# Mutating a Minibinder Against GreB

The target was the transcription elongation factor GreB.

Target sequence: MSTNIITTEGHAALKKELDHLWRVYRPEITQKVTWAASLGDRSENADYQYNKKLLREIDRRVRYLRKRLEDVKVVDYSPQQEGKVFFGAWVDIENDDGEQLRFRIVGYDEIHGRNDYISIDSPMARALLKKEEGDEVVVHTPTGEATWYVNRISYLGSDAQ

Starting binder sequence: MSEEQRARVAELRALIRELMIFFLNNPPTPEERRRLRRLRRELRAELGLPDGDDDFDDDDDDQ

A model of the two together, with the target as the first chain:
């Protein structure tokens, strides 16, 4: 079950995706469906079927985004967060083998297409909440327990990126 | 280390970080765990480091 919070940047990104789908992409695909239905050629049936499926997928995504934008609450940066891991933080961590990770803790709706975001609902994020630089966390993963050390915490909201 | 070797090390490190972060959001399948182990072995080989003991832990979830 996903938590219904989102960063300011993430909320804007969902709105931008919804606007693009509704104002740009859906009309484009609708035209392709209409054109394919009006012409008889060797690939007409395949193009019609493909674009009609795509249109249904667009409509499903639009409905989903509208509902999510209605449900999510924006959690913005606050100066009181400095020095501790909270929602929206960038965190640098290191394990006992010296492997280092850097990621941002964000809402469920923001992680798709990003390779450096983790969900606030993830076991790692839950273990990191309220930790400070130098703290140790133990995280239970599907492969067993892993120990990580918090090397650095930073927030982009304080610096306008 | 050659320029080609440095590029491969950087590529392997990036792939490993991406997979590890992905696994923080998505539990890995046994096949995906094996892929991560292969990448780590490749990285150690490129760096001239010895093989690790983690080669056999992908089918043993109690370790």
């Amino acid at each position: 079950m996903s938590t219904n919070i989102i960063t300011t940047e993430g909320h804007a990104a969902l709105k931008k995706e919804l606007d693009h789908l509704w104002r740009v992409y859906r009309p484009e695909i609708t035209q392709k469906v209409t054109w394919a239905a009006s012409l008889g050629d060797r690939s007409e049936n395949a193009d019609y079927q493909y674009n009609k499926k795509l249109l249904r997928e667009i409509d499903r995504r639009v409905r989903y985004l509208r509902k999510r934008l209605e449900d999510v609450k924006v959690v913005d940066y606050s100066p009181q967060q400095e020095g501790k891991v909270f929602f929206g933080a960038w965190v640098d961590i290191e394990n006992d083998d010296g492997e280092q990770l850097r990621f941002r803790i964000v809402g469920y709706d923001e992680i798709h297409g990003r390779n450096d975001y983790i969900s606030i609902d993830s076991p790692m994020a839950r273990a990191l909440l309220k930790k400070e630089e130098g703290d140790e966390v133990v995280v239970h993963t599907p492969t067993g327990e892993a120990t990580w050390y918090v090397n650095r915490i930073s927030y982009l909201g304080s610096d306008a990126q | 280390m050659s320029e080609e070797q440095r590029a491969r090390v950087a590529e392997l490190r990036a792939l490993i970080r991406e997979l590890m972060i992905f696994f923080l959001n998505n539990p890995p399948t046994p096949e995906e765990r094996r892929r991560l182990r292969r990448l780590r072995r490749e990285l150690r080989a490129e760096l001239g480091l010895p093989d690790g003991d983690d080669d056999f832990d992908d089918d043993d979830d109690d370790q």

Nothing here was measured: every structure and every effect is a computed prediction.

## 1. Positions 18, 25, 27 and 40

The first step mutated binder glutamate 18 to asparagine, asparagine 25 to valine, proline 27 to tyrosine and arginine 40 to asparagine. Glu18 had hydrogen-bonded to target Asn115, Pro27 had rested on target Pro142, and Arg40 had formed a salt bridge with target Glu99. Asn25 had lain against target Ile111 and Ile118 while hydrogen-bonding to the backbone of Tyr117 and Ser119.

The modelled interaction became far weaker, with no reliable binding pose, so the starting design remained the parent. Lost polar contacts may have contributed, since a valine side chain cannot hydrogen-bond and asparagine has no charge.

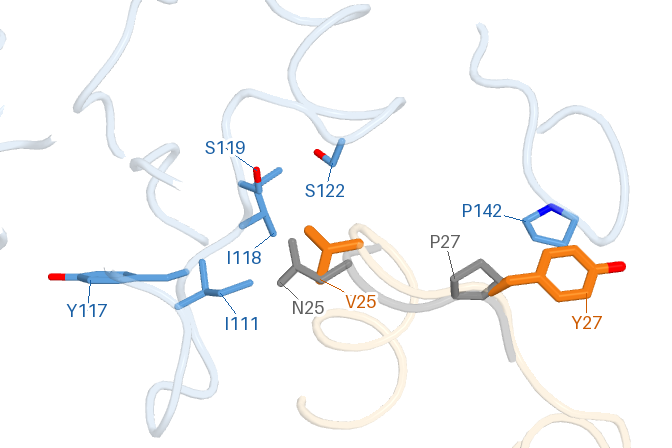
Asparagine 25 to valine and proline 27 to tyrosine, overlaid on the parent's pose, with old side chains gray, new ones orange and target residues, including Tyr117, Ser119 and Pro142, blue. Here and below, any dashes link polar atoms that lie close in one sampled model; the description keeps to bonds found in a majority of the models.

## 2. Positions 17 and 24

The binder's arginine 17 was changed to phenylalanine, as was leucine 24. Arg17 had touched target Leu101, and Leu24 had met target Phe103, Ile118 and Met124.

The predicted effect was negative, and the parent was kept. Phe17 added target Arg102 and Asp116 to its contacts, and Phe24 added target Leu101 and Thr141, while binder Met20 lost target Glu99. The wider contact did not help, perhaps because it put a nonpolar ring beside charged residues.

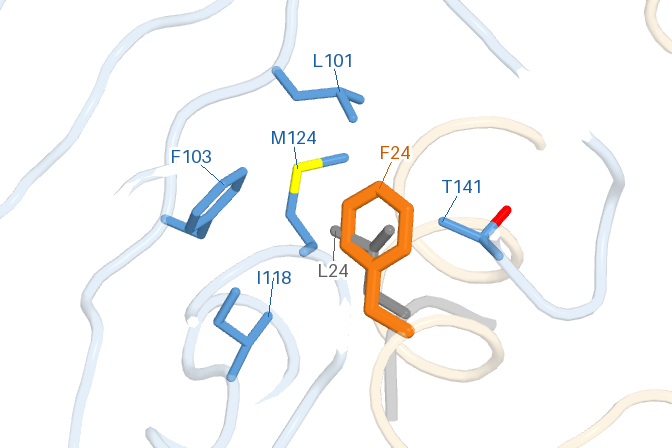
Leucine 24 to phenylalanine, with target Leu101, Phe103, Ile118, Met124 and Thr141.

## 3. Positions 18 and 24

Leucine 24 to phenylalanine was next paired with glutamate 18 to isoleucine. Binder Leu24 had sat against target Phe103, Ile118 and Met124, and Glu18 had hydrogen-bonded to target Asn115.

The modelled interaction grew stronger, and this variant became the parent. Ile18 still touched target Asn115, without the hydrogen bond, while Phe24 also reached target Leu101 and Trp148. The ring plausibly filled this hydrophobic patch better than leucine, although neither mutation was tested alone.

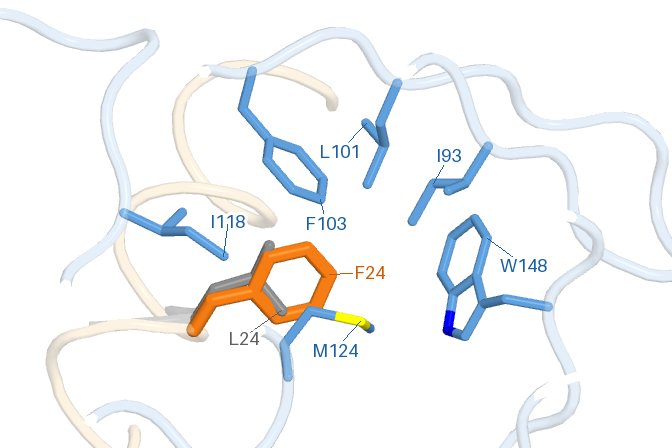
Leucine 24 to phenylalanine, with target Leu101, Phe103, Ile118, Met124 and Trp148.

## 4. Positions 17, 25, 28 and 40

This step combined arginine 17 to leucine, asparagine 25 to lysine, proline 28 to aspartate and arginine 40 to glutamine. Their respective target partners had included Leu101, the Tyr117 and Ser119 backbone, Pro142 and Glu99.

The combination was expected to reduce affinity sharply and was dropped. No dependable pose emerged; lysine may have been too long to reproduce asparagine's backbone bonds.

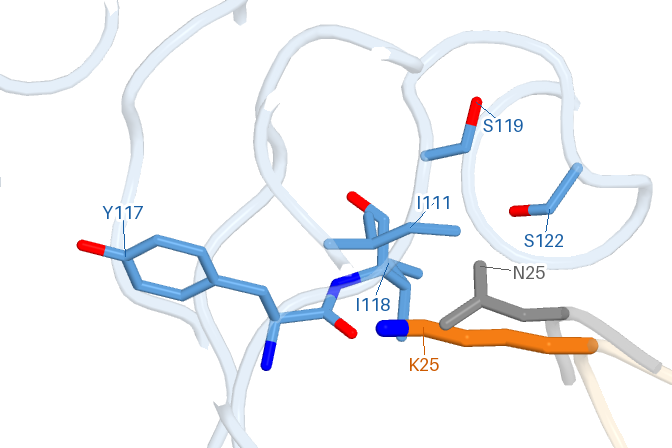
Asparagine 25 to lysine on the parent's pose, near target Ile111, Tyr117 and Ser119.

## 5. Positions 24 and 25

Binder phenylalanine 24 went to serine and asparagine 25 to tyrosine. The former had covered the patch around target Phe103, and the latter had bonded to the adjoining backbone.

The predicted effect was strongly negative, leaving the binder's placement uncertain and the parent unchanged. Serine probably left the patch unfilled, while tyrosine may have crowded the backbone.

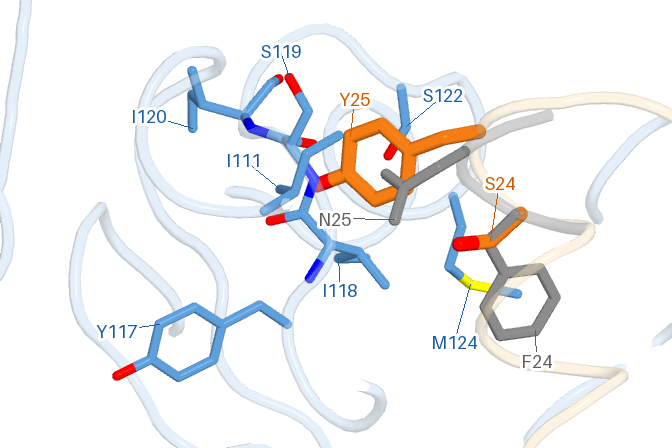
Phenylalanine 24 to serine and asparagine 25 to tyrosine on the parent's pose, near target Ile118, Ser119 and Met124.

## 6. Positions 17 and 46

The mutations were arginine 17 to glycine and glutamate 46 to valine. Binder Arg17 had leaned on target Leu101; Glu46, in the second helix, had no lasting partner.

A much weaker modelled interaction followed, without a trustworthy pose, and the parent stood. Glycine and valine both favor helices less than the residues they replaced, so the fold may have suffered.

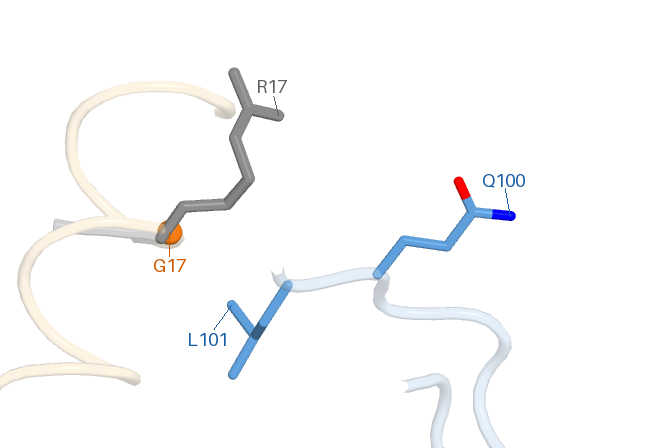
Arginine 17 to glycine on the parent's pose, near target Gln100 and Leu101.

## 7. Positions 20 and 21

In the binder's first helix, methionine 20 was mutated to asparagine and isoleucine 21 to aspartate. Met20 had contacted target Glu99, Leu101 and Trp148, and Ile21 had contacted target Phe103 and Asp116.

Predicted affinity fell steeply, and the pair was discarded. No clear pose formed, likely because polar groups replaced hydrophobic ones and a negative charge would have faced target Asp116.

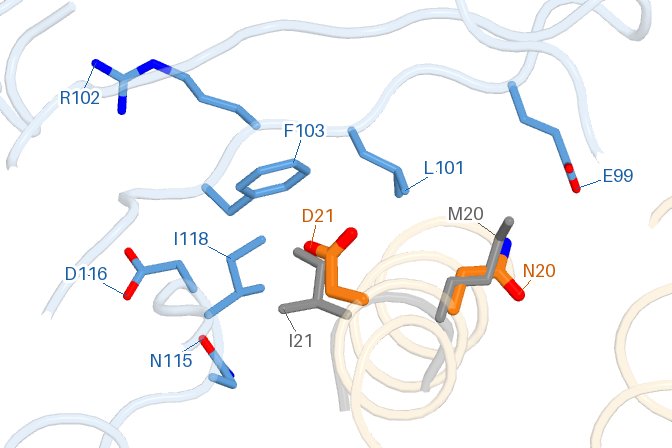
Methionine 20 to asparagine and isoleucine 21 to aspartate on the parent's pose, near target Leu101, Phe103 and Asp116.

## 8. Positions 20, 24, 54 and 55

This step changed methionine 20 to isoleucine, phenylalanine 24 to methionine, aspartate 54 to alanine and aspartate 55 to tyrosine. Binder Met20 and Phe24 had shared target Leu101 and Trp148; the aspartates, in the third helix, had made no consistent contact.

The predicted effect was roughly neutral, so the parent was retained. Ile20 touched only target Leu101, and Met24 kept target Phe103, Ile118 and Met124. Both positions apparently tolerated other hydrophobic side chains, unless the remaining mutations offset a loss.

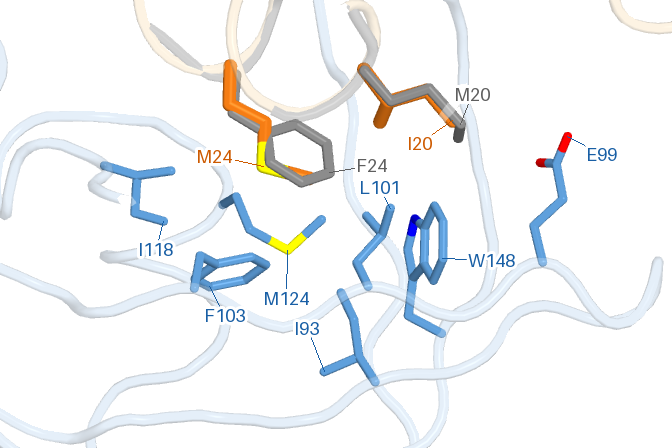
Methionine 20 to isoleucine and phenylalanine 24 to methionine, with target Leu101, Phe103, Met124 and Trp148.

## 9. Positions 16, 20, 28 and 40

Isoleucine 16 went to histidine, methionine 20 to leucine, proline 28 to asparagine and arginine 40 to glutamine. Binder Ile16 had grazed target Glu99, which Met20 and Arg40 also engaged, and Pro28 had met target Pro142.

The modelled interaction weakened greatly, and none was kept. With the pose unresolved, the missing salt bridge was only one possible cause.

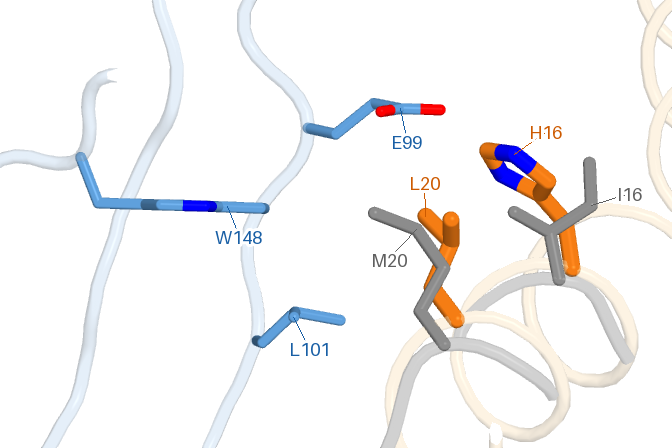
Isoleucine 16 to histidine and methionine 20 to leucine on the parent's pose, near target Glu99, Leu101 and Trp148.

## 10. Positions 17 and 58

Arginine 17 to asparagine came with aspartate 58 to proline. Binder Arg17 had touched target Leu101, whereas Asp58 had no regular contact.

The pair was expected to reduce affinity greatly, gave no convincing pose and was set aside. Asparagine may have been too short to cover target Leu101, and proline may have disturbed the third helix.

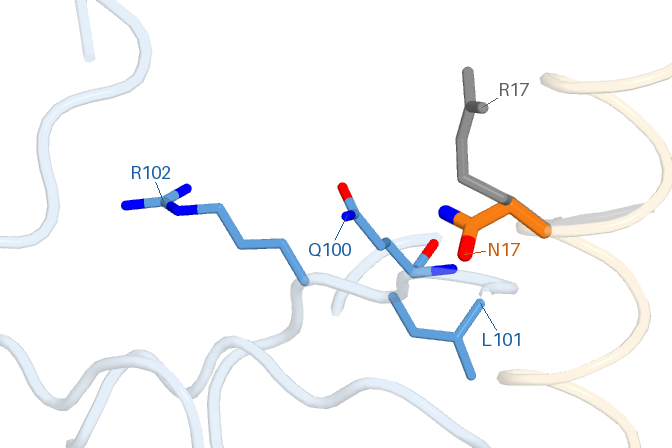
Arginine 17 to asparagine on the parent's pose, near target Gln100, Leu101 and Arg102.

## 11. Positions 17 and 40

Binder arginine 17, beside target Leu101, was mutated to tyrosine, and arginine 40, paired with target Glu99, to methionine.

The parent stayed, as the predicted effect was severely negative and the variant could not be placed reliably. Removing positive charges from an already acidic binder plausibly hindered its approach to a site bordered by carboxylates.

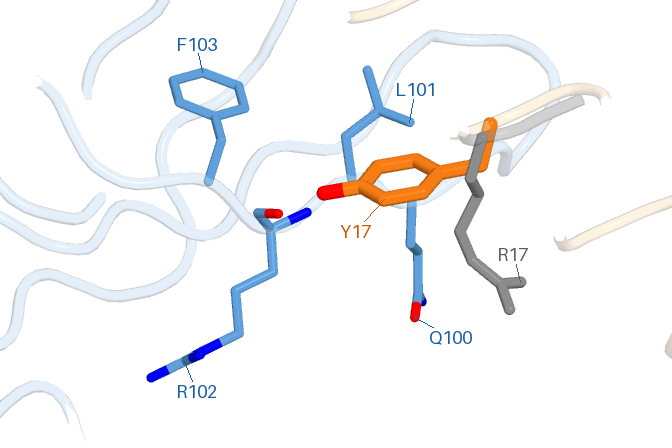
Arginine 17 to tyrosine on the parent's pose, near target Leu101, Arg102 and Phe103.

## 12. Positions 21, 24, 25 and 33

The mutations were isoleucine 21 to alanine, phenylalanine 24 to tyrosine, asparagine 25 to phenylalanine and arginine 33 to tyrosine. The first three had covered the surface around target Phe103 and Ile118; binder Arg33 had brushed target Pro142 and Thr143.

The modelled interaction was far weaker, with no settled pose, and the variant was abandoned. Reduced packing, a buried hydroxyl and lost backbone bonds were all possible reasons.

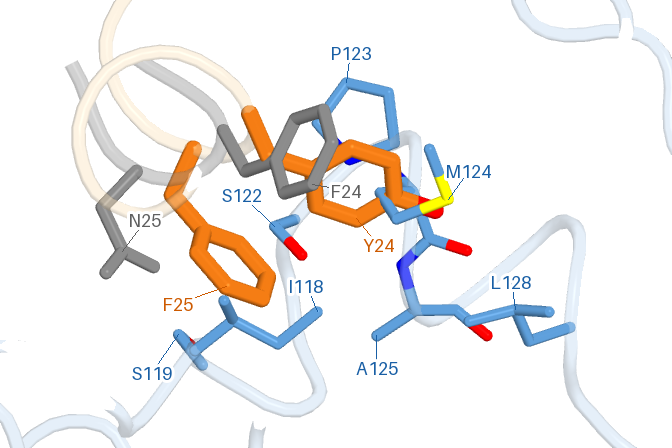
Phenylalanine 24 to tyrosine and asparagine 25 to phenylalanine on the parent's pose, near target Ile118, Ser119 and Met124.

## 13. Positions 21 and 24

Isoleucine 21 was changed to tyrosine and phenylalanine 24 to glutamine. Both binder residues had pressed against target Phe103.

Expected affinity dropped a long way, and the parent was kept. The pose was uncertain, but tyrosine may have been too bulky and glutamine too polar for this patch.

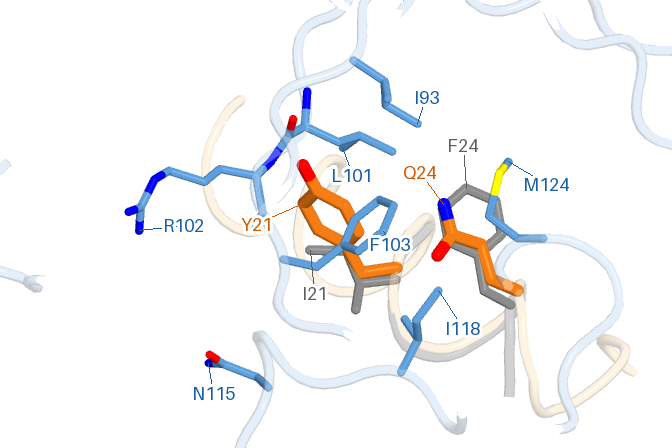
Isoleucine 21 to tyrosine and phenylalanine 24 to glutamine on the parent's pose, near target Leu101, Phe103 and Ile118.

## 14. Positions 4, 32, 46 and 51

This step took glutamate 4 to alanine, glutamate 32 to glutamine, glutamate 46 to isoleucine and aspartate 51 to proline. None of these binder residues had touched the target consistently.

The predicted effect was strongly negative, no credible pose remained, and the set was dropped. The interface contacts did not explain this result.

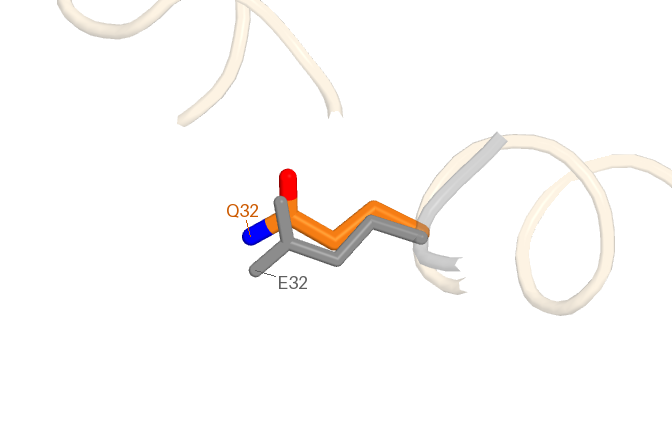
Glutamate 32 to glutamine on the parent's pose, with no target residue near enough to draw.

## 15. Positions 20, 26, 51 and 52

Methionine 20 to isoleucine joined three loop mutations: asparagine 26 to phenylalanine, aspartate 51 to proline and glycine 52 to asparagine. Only binder Met20 had held steady contacts, with target Glu99, Leu101 and Trp148.

The set was expected to enhance affinity, and all four passed into the new parent. Ile20 kept target Leu101 and Trp148, Phe26 reached target Ile111, Asn52 skimmed target Asp97, and binder Ile21 gained target Leu101. Broader hydrophobic coverage was a plausible reason, though no single mutation could be credited.

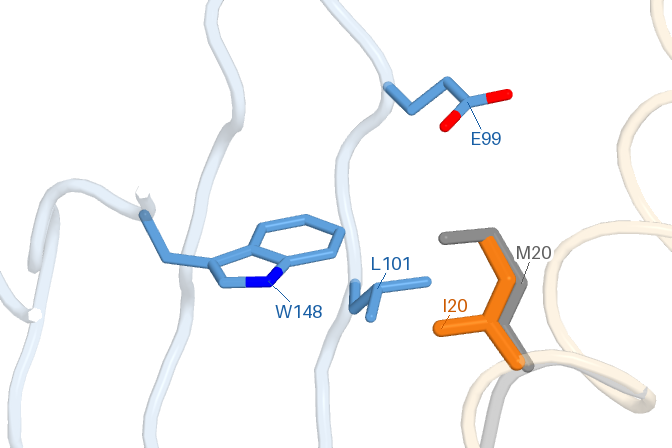
Methionine 20 to isoleucine, with target Glu99, Leu101 and Trp148.

## 16. Positions 18, 25, 33 and 40

Isoleucine 18 went to leucine, asparagine 25 to aspartate, arginine 33 to methionine and arginine 40 to tyrosine. Their respective target partners had included Asn115, the Tyr117 and Ser119 backbone, Thr143 (faintly) and Glu99.

The modelled interaction became much weaker, and the parent stood. Asp25 bonded to target Ser119 but not Tyr117, and Tyr40 replaced the salt bridge with a hydrogen bond. Binder Ile20 lost target Leu101 and Trp148, despite gains in the nearby loop. Aspartate lacks asparagine's donor group, which might explain the missing backbone bond.

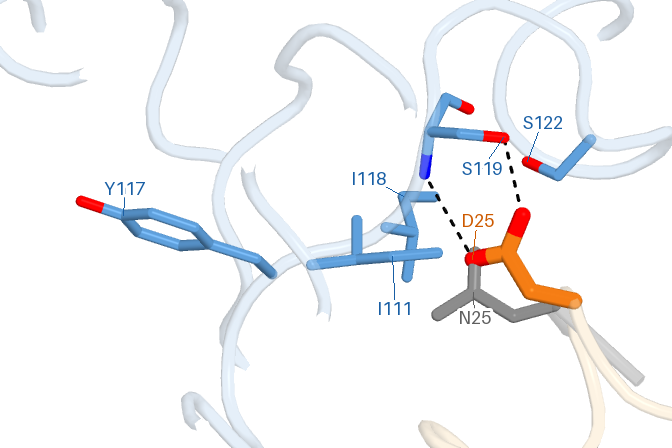
Asparagine 25 to aspartate, with target Ile111, Tyr117 and Ser119.

## 17. Positions 25 and 40

Binder asparagine 25, bonded to the target backbone, was mutated to tyrosine, and arginine 40, the partner of target Glu99, to isoleucine.

A large negative effect was predicted, with no well-defined pose, and neither was retained. Losing both polar anchors was the likely cause.

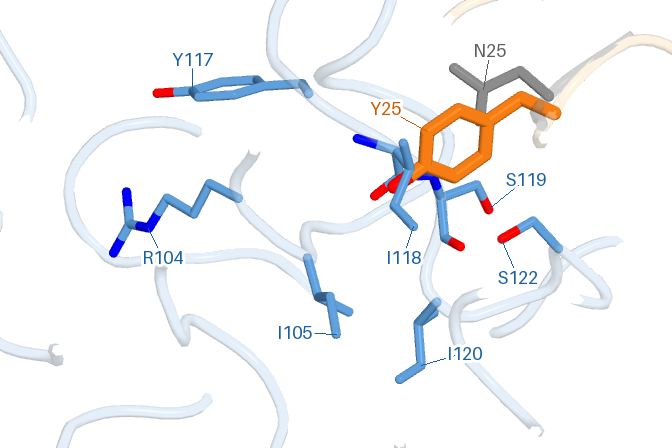
Asparagine 25 to tyrosine on the parent's pose, near target Tyr117, Ile118 and Ser119.

## 18. Positions 18, 24, 25 and 52

The step comprised isoleucine 18 to asparagine, phenylalanine 24 to tryptophan, asparagine 25 to serine and asparagine 52 to serine. On the target, these had met Asn115, the hydrophobic patch (now including Ile93), the Tyr117 and Ser119 backbone and, marginally, Asp97.

Predicted affinity was greatly reduced, the pose was doubtful, and the parent remained. Tryptophan may have overfilled the patch, while serine may have fallen short of the backbone.

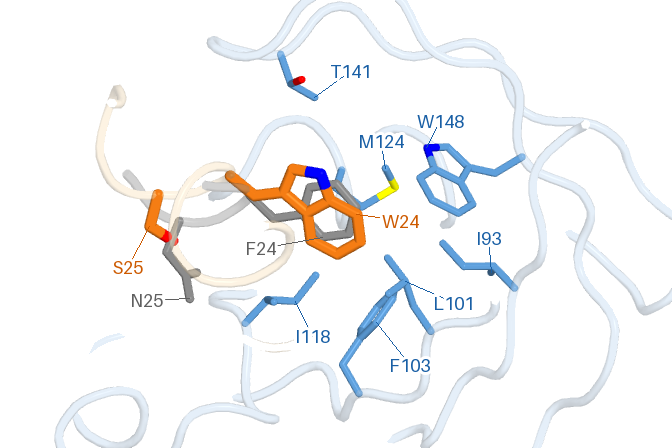
Phenylalanine 24 to tryptophan and asparagine 25 to serine, with target Phe103, Ile118, Met124 and Trp148.

## 19. Positions 17, 20, 24 and 25

Arginine 17 was changed to lysine, isoleucine 20 to arginine, phenylalanine 24 to serine and asparagine 25 to tryptophan. The first three had all touched target Leu101, and binder Asn25 had held the target backbone.

The modelled interaction weakened drastically, and the variant was discarded. No secure pose was found, probably because hydrophobic packing and backbone bonds were removed together.

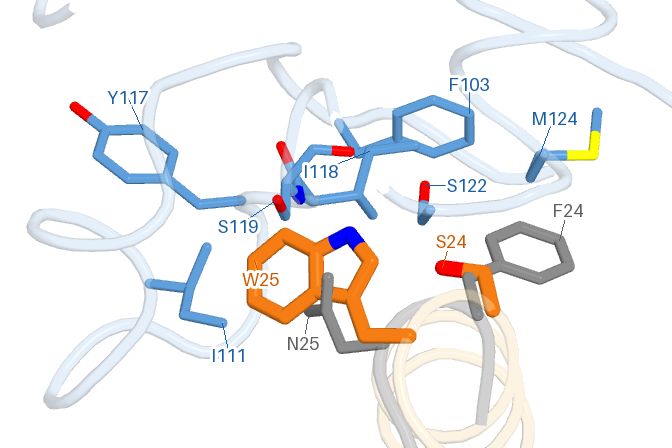
Phenylalanine 24 to serine and asparagine 25 to tryptophan on the parent's pose, near target Phe103, Ile118 and Ser119.

## What the predictions favored

The best design came from step 15 and included the mutations of step 3. Its interface was confidently predicted, and its modelled interaction was far stronger than that of the starting design.

Final binder sequence: MSEEQRARVAELRALIRILIIFFFNFPPTPEERRRLRRLRRELRAELGLPPNDDDFDDDDDDQ

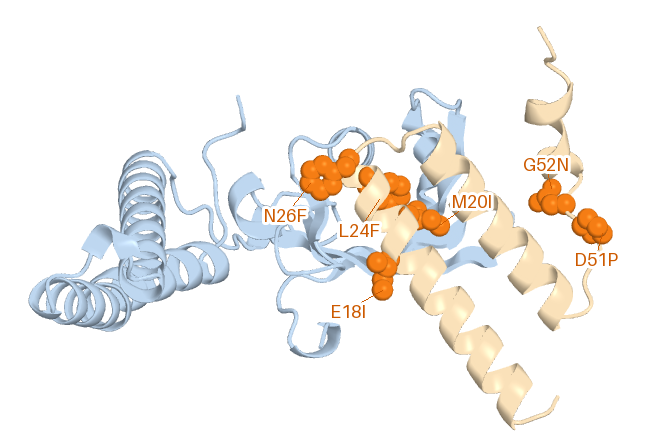
The final complex, with the target pale blue, the binder pale orange and side chains differing from the start as orange spheres.

The predictions favored a hydrophobic helix face over target Leu101, Phe103, Ile118, Met124 and Trp148, with isoleucine or methionine at binder position 20, isoleucine at 21 and phenylalanine at 24, where methionine also appeared tolerable. Binder Ile18 and Phe26 flanked this face, against target Asn115 and Ile111.

They also favored keeping binder Asn25, a small amide bonded to the target backbone, Arg40 opposite target Glu99, and Arg17 along target Leu101. Every variant replacing one of these fared worse, although always alongside other mutations.

On the same combined evidence, the predictions argued against polar or charged residues at binder positions 20, 21 and 24, bulky rings at 25 and loss of charge at 40. Even mutations away from the interface could not be assumed harmless.